Researcher: The surface we want to bind is awkward. Much of it is helix lined with glutamates, which hold water well and repel any negative charge brought near them. Between them lie glutamines, a histidine and only small greasy patches. What could a binder hold on to there?

Modeller: The target is a heavy metal transporter from Pseudomonadota, and the sequence may be just one domain of it. The binder is a nanobody. No one has measured any of this: the structures are predicted, and so is every statement about binding drawn from them.

Researcher: These are the sequences, each numbered straight along the chain, not by an antibody scheme.
Target: MTTFNVNDMTCGHCQKVISQAFATQLPQAVVTIDLAKHQVTVEGVTAEQAQEVIKEEGYTPELAV
Starting design: QVQLQESGGGLVQAGGSLRLSCAASGSISSRKTAGWYRQAPGKQRELVAAIYSSGRIIYANSVKGRFTISRDNAANTVYLQMNSLKPEDTAVYYCNVRERLSKGIADDYWGQGTQVTVSS
The glutamates I mean are the target's E48, E52, E56 and E57. Q25, Q49 and H13 sit nearby, with A21, V17 and V53 as small greasy spots.

The first variant makes three replacements in the binder: Y52F and R56K in CDR2, and R100K in CDR3. The starting design has no settled predicted pose, so I can't say what the old residues touch. Classify the effect on interface affinity: enhancing, neutral or detrimental?

Modeller: Enhancing, by prediction, so this variant becomes the parent. A settled pose now appears. F52 rests on the target's E52, V53 and E56. K56 lies along E48 and E52 and forms a salt bridge with E48. K100 leans on E57, and its side chain hydrogen-bonds to the backbone of E56 and E57. Lysines suit an acidic surface, but arginines carry the same charge, so the contacts don't say which replacement matters.

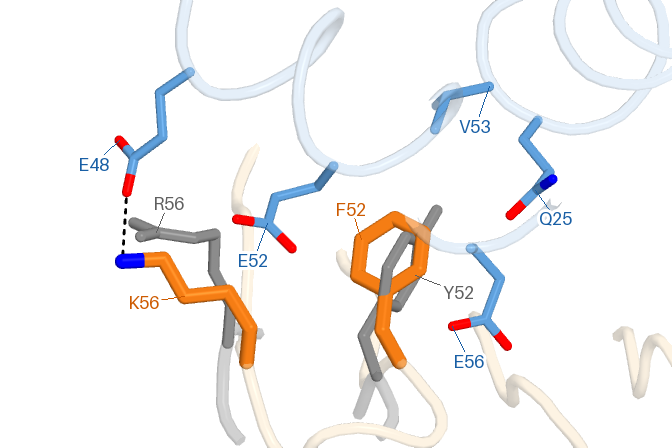
Y52F and R56K in the binder, with the target's Q25, E48, E52, V53 and E56; the old side chains are gray, the new ones orange and the target's residues blue. The close-ups each come from a single predicted structure, whose polar contacts are dashed; the description keeps to bonds found in a majority of the models.

Researcher: Next is I58V, at the end of CDR2. I58 covers part of the target's Q49 and E52. What would you expect this to do to the strength of binding, if anything?

Modeller: Probably nothing; the prediction puts it level with the parent, which stays. V58 lies against E48 and Q49 instead. Valine is only slightly smaller than isoleucine and just as greasy, which probably explains the small effect.

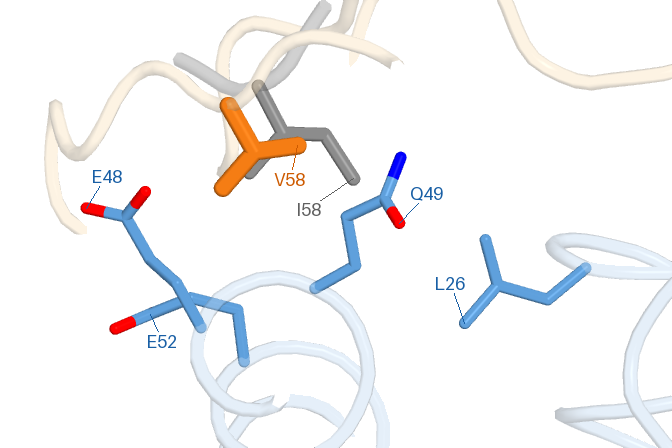
I58V beside the target's L26, E48, Q49 and E52.

Researcher: Now T33S in CDR1 with N96H in CDR3. T33 hydrogen-bonds to the target's E56, while N96 just grazes T24. Does this variant enhance binding?

Modeller: Yes, the model expects tighter binding, and both replacements carry forward in a new parent. S33 gives up the hydrogen bond and only brushes Q25 and E56. H96 now rests against T24. The larger histidine side chain may account for the gain, but the pair isn't separated.

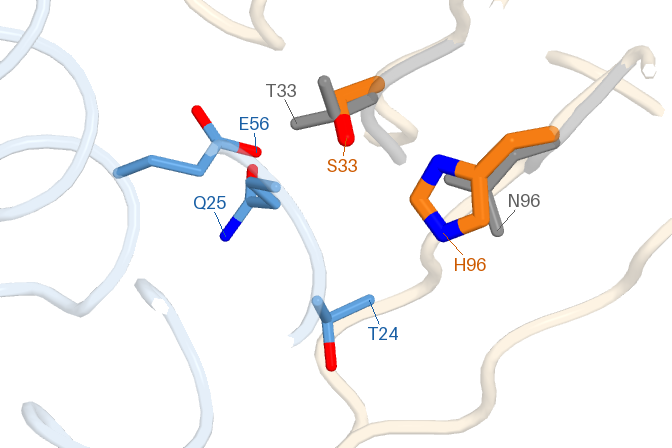
T33S and N96H with the target's T24, Q25 and E56.

Researcher: G104F changes a CDR3 glycine that scarcely reaches the target's H13 and V17. Which is predicted to bind more tightly, this variant or the parent?

Modeller: The G104F variant, so it becomes the parent. F104 lies against H13. Glycine has no side chain to offer, and an aromatic ring can cover the histidine; that is the likely reason, and here a single replacement earns the credit.

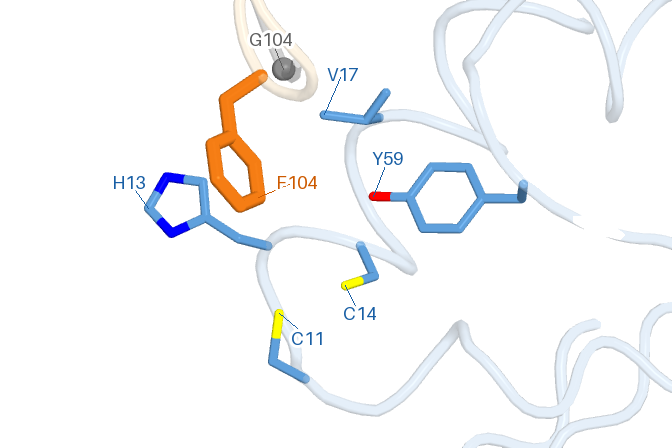
G104F near the target's C11, H13, C14, V17 and Y59.

Researcher: The next variant combines S54G in CDR2 with R98N in CDR3. S54 only skims the target's E52 and E56. R98 rests on A21 and Q25 and makes a salt bridge with E57. How does this alter the way the binder recognises the target?

Modeller: Recognition worsens, and the predicted drop is large. The parent stays. G54 still skims E56, but N98 merely touches Q25. Asparagine is shorter and uncharged, so the lost salt bridge is a likely cause, though this pair alone can't prove it.

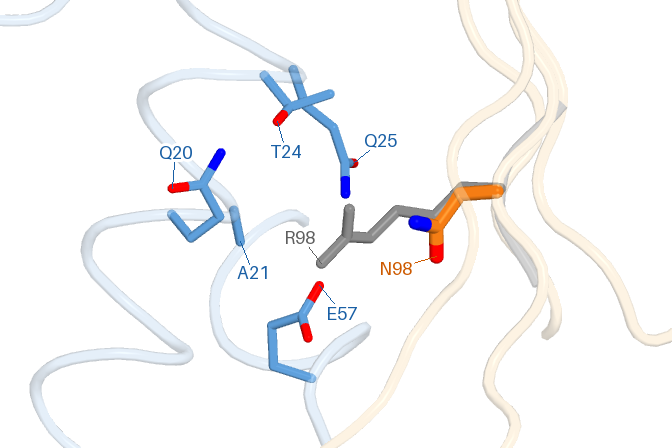
R98N with the target's Q20, A21, T24, Q25 and E57.

Researcher: Then Y59F in CDR2 with K103S in CDR3. The binder's Y59 uses its backbone to hydrogen-bond to the target's Q49, and K103 rests on the target's own Y59. How does this variant compare with the parent in its binding?

Modeller: It is predicted to bind comparably, so the parent is kept. F59 makes the same backbone hydrogen bond, which doesn't need the tyrosine's hydroxyl. S103 only grazes the target's V17 and Y59, and K56 no longer rests on E48. Those losses seem to cost little here.

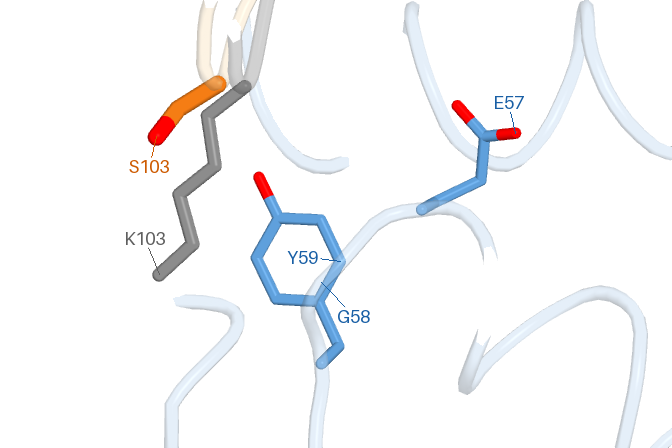
K103S beside the target's E57, G58 and Y59.

Researcher: Three replacements next: S33D, S54V and D108E. S33 brushes the target's Q25 and E56, S54 brushes E52 and E56, and D108 in CDR3 rests on T24. Is the effect on affinity enhancing, neutral or detrimental?

Modeller: Detrimental, and strongly so by prediction; the parent stays. The model no longer settles on a way of docking, so there are no new contacts to describe. D33 would bring a negative charge towards E56, a plausible source of repulsion, but the three replacements can't be told apart.

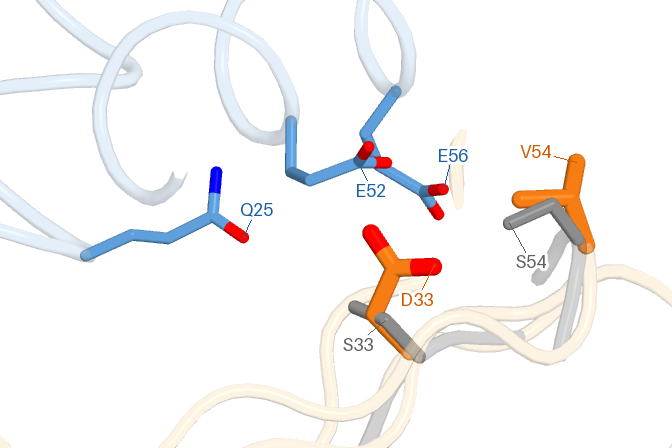
S33D and S54V, laid onto the earlier design's pose, with the target's Q25, E52 and E56.

Researcher: Back to position 98, with R98Y alone. The arginine still covers the target's A21 and Q25 and pairs with E57. What would this do to binding strength, if anything?

Modeller: Probably nothing: the prediction ranks it about equal, and the parent stays. Y98 spreads over T24, Q25, E56 and E57 and hydrogen-bonds to E57. The framework's Y37 also comes to rest on P27. Tyrosine lacks the charge, but it is large and polar enough to keep hold of both Q25 and E57, which may be what counts.

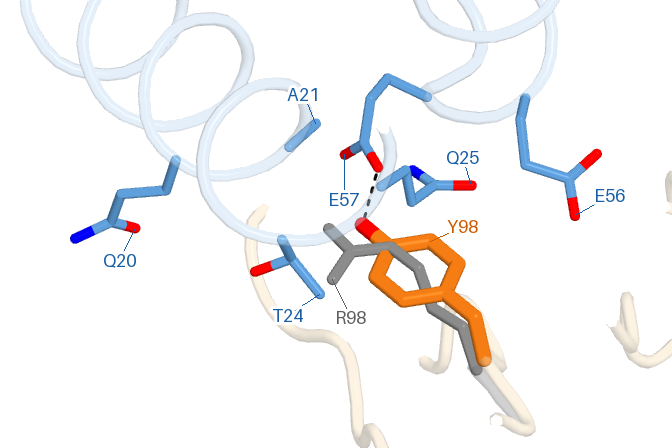
R98Y with the target's Q20, A21, T24, Q25, E56 and E57.

Researcher: S33N and F52V come together. S33 has only light contact with the target's Q25 and E56, while F52 covers E52, V53 and E56. Does this variant enhance binding?

Modeller: No, the model expects weaker binding, and the parent is retained. N33 gains a hydrogen bond to Q25, and K56 gains a salt bridge with E52. V52, though, rests on E56 alone. Valine is smaller than phenylalanine and has no ring, so lost coverage is the likelier cause, without being isolated.

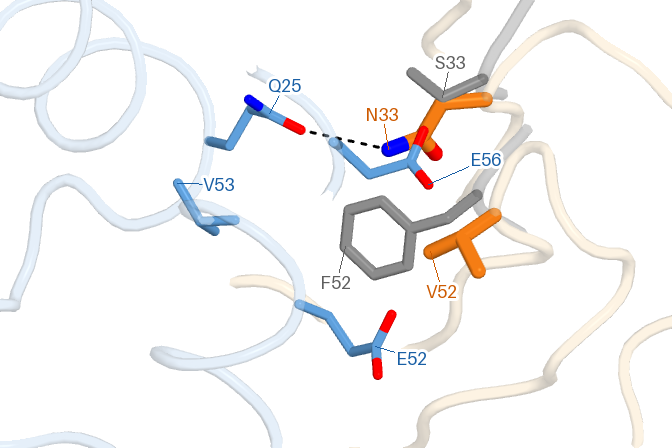
F52V and S33N with the target's Q25, E52, V53 and E56.

Researcher: This one removes positive charge twice: K56I and K100E. K56 lies on the target's E48 and E52 with a salt bridge to E48, and K100 rests on E57 and pairs with it. Which is predicted to bind more tightly?

Modeller: Neither; they look equivalent, so the parent stays. The pose shifts, however. I56 rests on E48, Q49 and E52, while E100 has no lasting contact. S33 now hydrogen-bonds to E56 and S54 to E52. L47 moves from L26 to Q25, and Y37 lets go of Q25. The new contacts may offset the lost salt bridges, but that is a guess, and it says little about either lysine in the original pose.

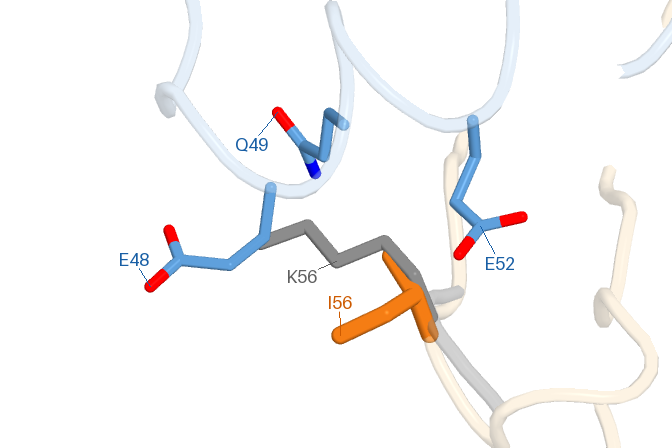
K56I with the target's E48, Q49 and E52, the old binder laid onto the new pose.

Researcher: R98N now comes by itself. As before, R98 rests on the target's A21 and Q25 and pairs with E57. How does recognition change?

Modeller: Recognition worsens, again by a wide margin in the prediction, and the parent stands. N98 just touches Q25. So this replacement is enough to cause a large loss without S54G. Asparagine is polar but probably too short to do what arginine and tyrosine do here.

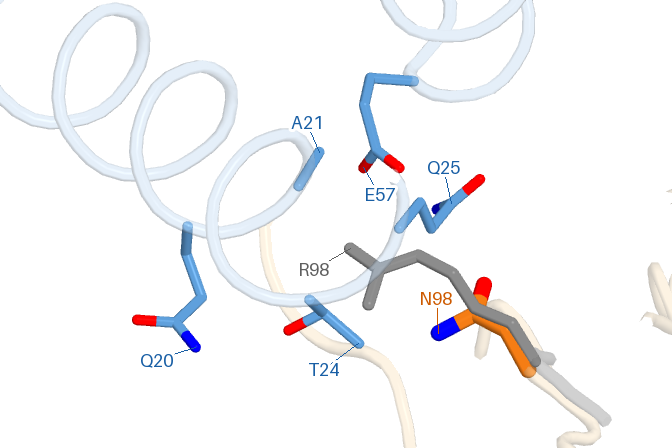
R98N alone, with the target's Q20, A21, T24, Q25 and E57.

Researcher: What about R98E, paired with I57L in CDR2? I57 makes no lasting contact with the target, and R98 has the contacts we've just described. How does the variant compare with the parent?

Modeller: It is predicted to bind much worse, so the parent stays. No settled pose remains. A glutamate at 98 would face the target's E57 with like charge, where arginine offers the opposite one. That is the likelier fault, though I57L is there too.

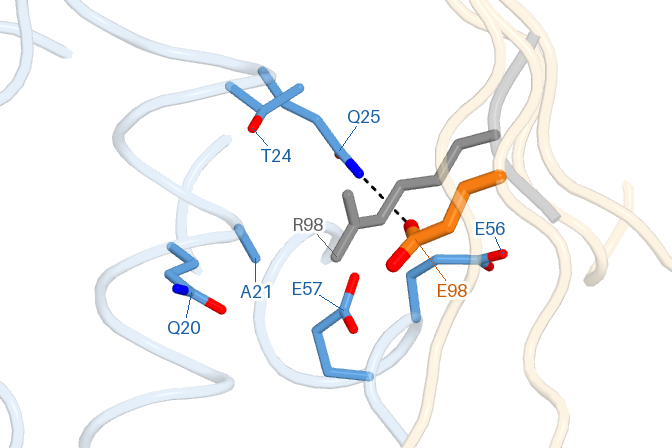
R98E with the target's Q20, A21, T24, Q25, E56 and E57.

Researcher: I58L and F104S next. I58 rests on the target's Q49, and F104 on H13. Classify the effect: enhancing, neutral or detrimental?

Modeller: Detrimental, according to the prediction; the parent is unchanged. L58 actually spreads over E48, Q49 and E52, but S104 only grazes H13 and V17. Serine is probably too small to cover the histidine, which fits the gain from G104F. The leucine's share stays unknown.

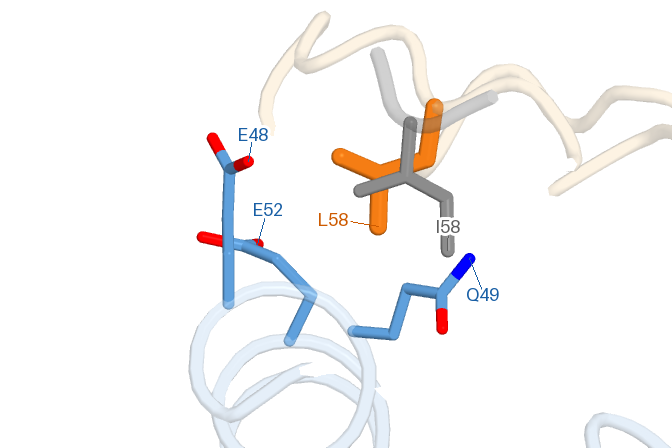
I58L with the target's E48, Q49 and E52.

Researcher: F52V returns, this time with K56Y. F52 covers the target's E52, V53 and E56; K56 lies on E48 and E52 and pairs with E48. What would you expect for the strength of binding?

Modeller: Probably a weaker hold, so the parent stays. V52 barely meets E52 and E56. Y56 still lies on E48 and E52 and hydrogen-bonds to E48, and K64 picks up a salt bridge with E48. The smaller side chain at 52 is again the suspect, but K56Y also removes a charge, so the blame can't be assigned.

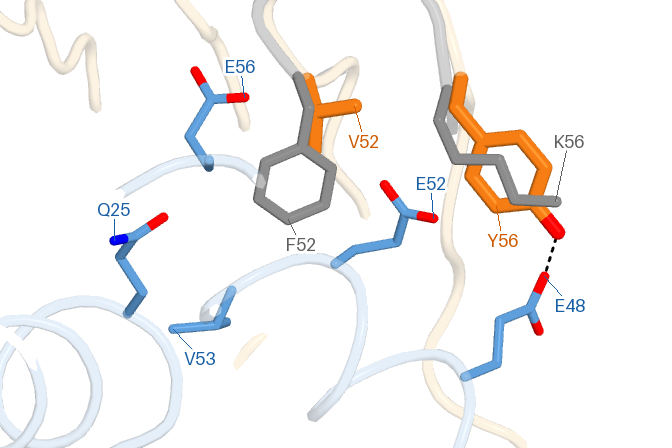
K56Y and F52V with the target's Q25, E48, E52, V53 and E56.

Researcher: Three at once: S53G, F104Y and D108V. S53 hydrogen-bonds to the target's E56 through both its backbone and its side chain. F104 rests on H13, and D108 on T24. Does the variant enhance binding?

Modeller: No, predicted binding is reduced, and the parent stays. G53 keeps only the backbone hydrogen bond. Y104 lies on H13 and V17, and V108 still rests on T24. The clearest loss is the serine's side-chain hydrogen bond, a reasonable but unproven explanation.

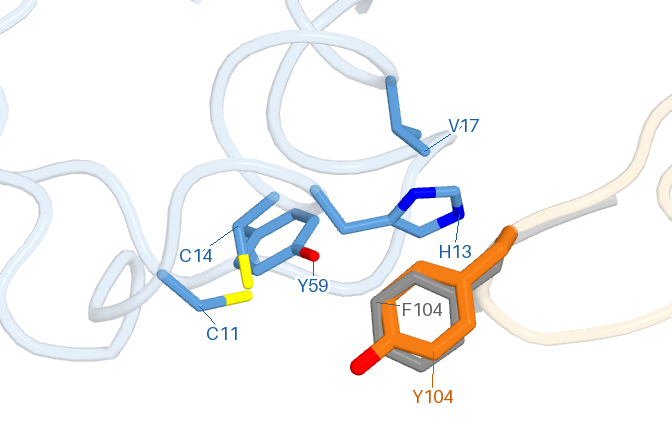
F104Y beside the target's C11, H13, C14, V17 and Y59.

Researcher: K100W is a single replacement. K100 rests on the target's E57 and forms a salt bridge with it. Which is expected to bind more tightly, the variant or the parent?

Modeller: The parent, which therefore stays. W100 lies over E56 and E57, but R98 loses its contact with A21. Tryptophan carries no charge to pair with E57, so added bulk probably doesn't make up for the lost salt bridge.

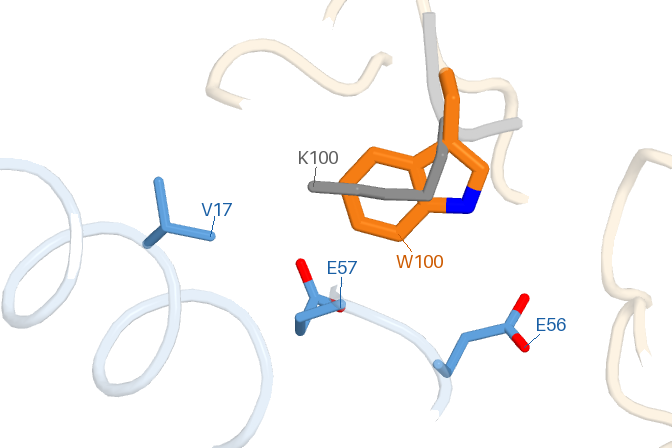
K100W with the target's V17, E56 and E57.

Researcher: Now S53T with F104E. S53 has its backbone and side-chain hydrogen bonds to the target's E56, and F104 its contact with H13. How does this alter recognition?

Modeller: Recognition improves in the prediction, and both replacements enter a new parent. T53 keeps both hydrogen bonds and also rests on E56. E104 still lies against H13, and K103's side chain hydrogen-bonds to the backbone of G58. In exchange, F52 leaves V53, R98 leaves A21, and K103 leaves the target's Y59. Threonine keeps serine's hydroxyl and adds a methyl group, which may help, but the pair isn't separated.

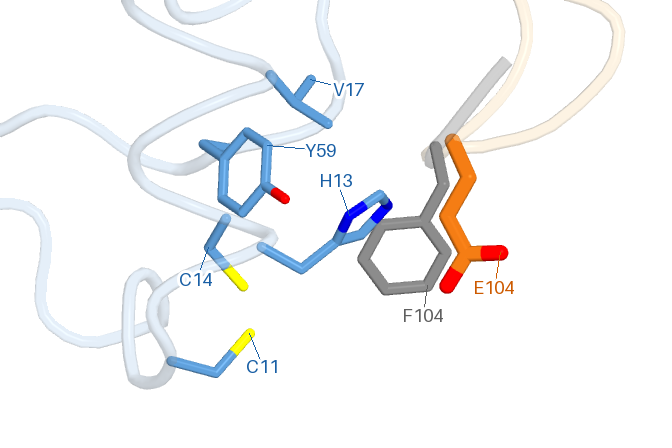
F104E with the target's C11, H13, C14, V17 and Y59.

Researcher: I58V comes back, on this new parent. I58 now rests on the target's E48, Q49 and E52. How does the variant compare?

Modeller: It is predicted to bind better than the parent, so V58 is carried forward. V58 rests on E48 and Q49, and F52 regains V53. Yet Q44 leaves P27, and R45 loses its hydrogen bond to the backbone of T24. These contacts don't explain the gain. The same replacement made no difference earlier, so its effect seems to depend on its surroundings.

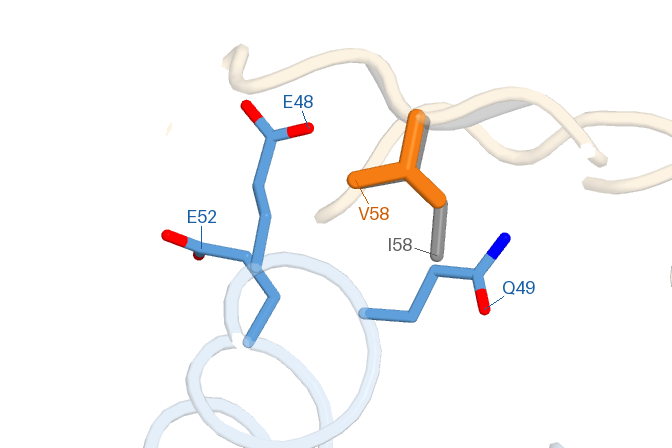
I58V with the target's E48, Q49 and E52.

Researcher: Which design is the overall best?

Modeller: This last one. It is predicted to bind far better than the starting design, with a confident interface.
Final design: QVQLQESGGGLVQAGGSLRLSCAASGSISSRKSAGWYRQAPGKQRELVAAIFTSGKIVYANSVKGRFTISRDNAANTVYLQMNSLKPEDTAVYYCHVREKLSKEIADDYWGQGTQVTVSS

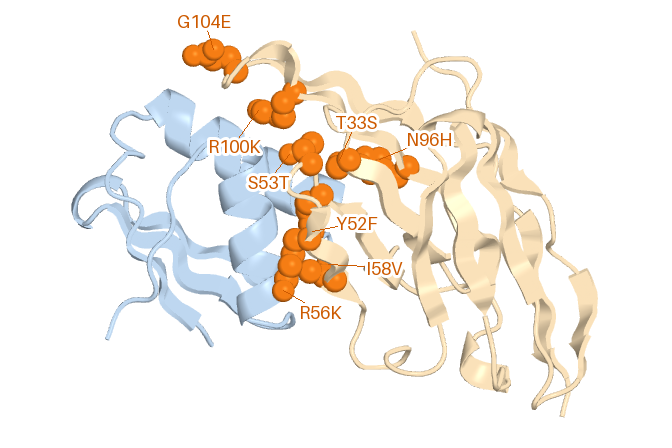
The whole final complex, with the target pale blue, the binder pale orange, and the side chains that differ from the start as orange spheres.

Researcher: So what does this target want from a binder?

Modeller: The predictions favor positive or hydrogen-bonding side chains against the glutamates, with an aromatic ring among them. Position 98 is the clearest case. It needs a side chain that holds both Q25 and E57: arginine and tyrosine do equally well, asparagine alone is very costly, and glutamate fails badly in a pair.

At 100, lysine pairs with E57 and is preferred to tryptophan. At 56, lysine pairs with E48. Neither charge is proven essential, since K56I with K100E holds level in a shifted pose.

At 52, phenylalanine covers E52, V53 and E56. Valine there appears in two weaker variants, each with a second replacement. Position 53 favors a small hydroxyl side chain facing E56, with threonine in the best design and glycine in a weaker triple.

Position 104 should reach H13. Phenylalanine clearly beats glycine, and glutamate arrives in a winning pair. Serine and tyrosine occur only in weaker combinations, and since tyrosine does touch H13, contact alone isn't a guarantee. At 58, valine is neutral or helpful depending on the parent.

Researcher: And what should a designer avoid?

Modeller: Above all, a short or acidic side chain at 98. Be wary of negative charge close to E56 too: S33D appears in a variant that loses its pose, though with other replacements. Leave Y37, Q44 and L47 alone at first. These framework residues hold the target's loop from Q25 to Q28 in the final model, and no variant tests them.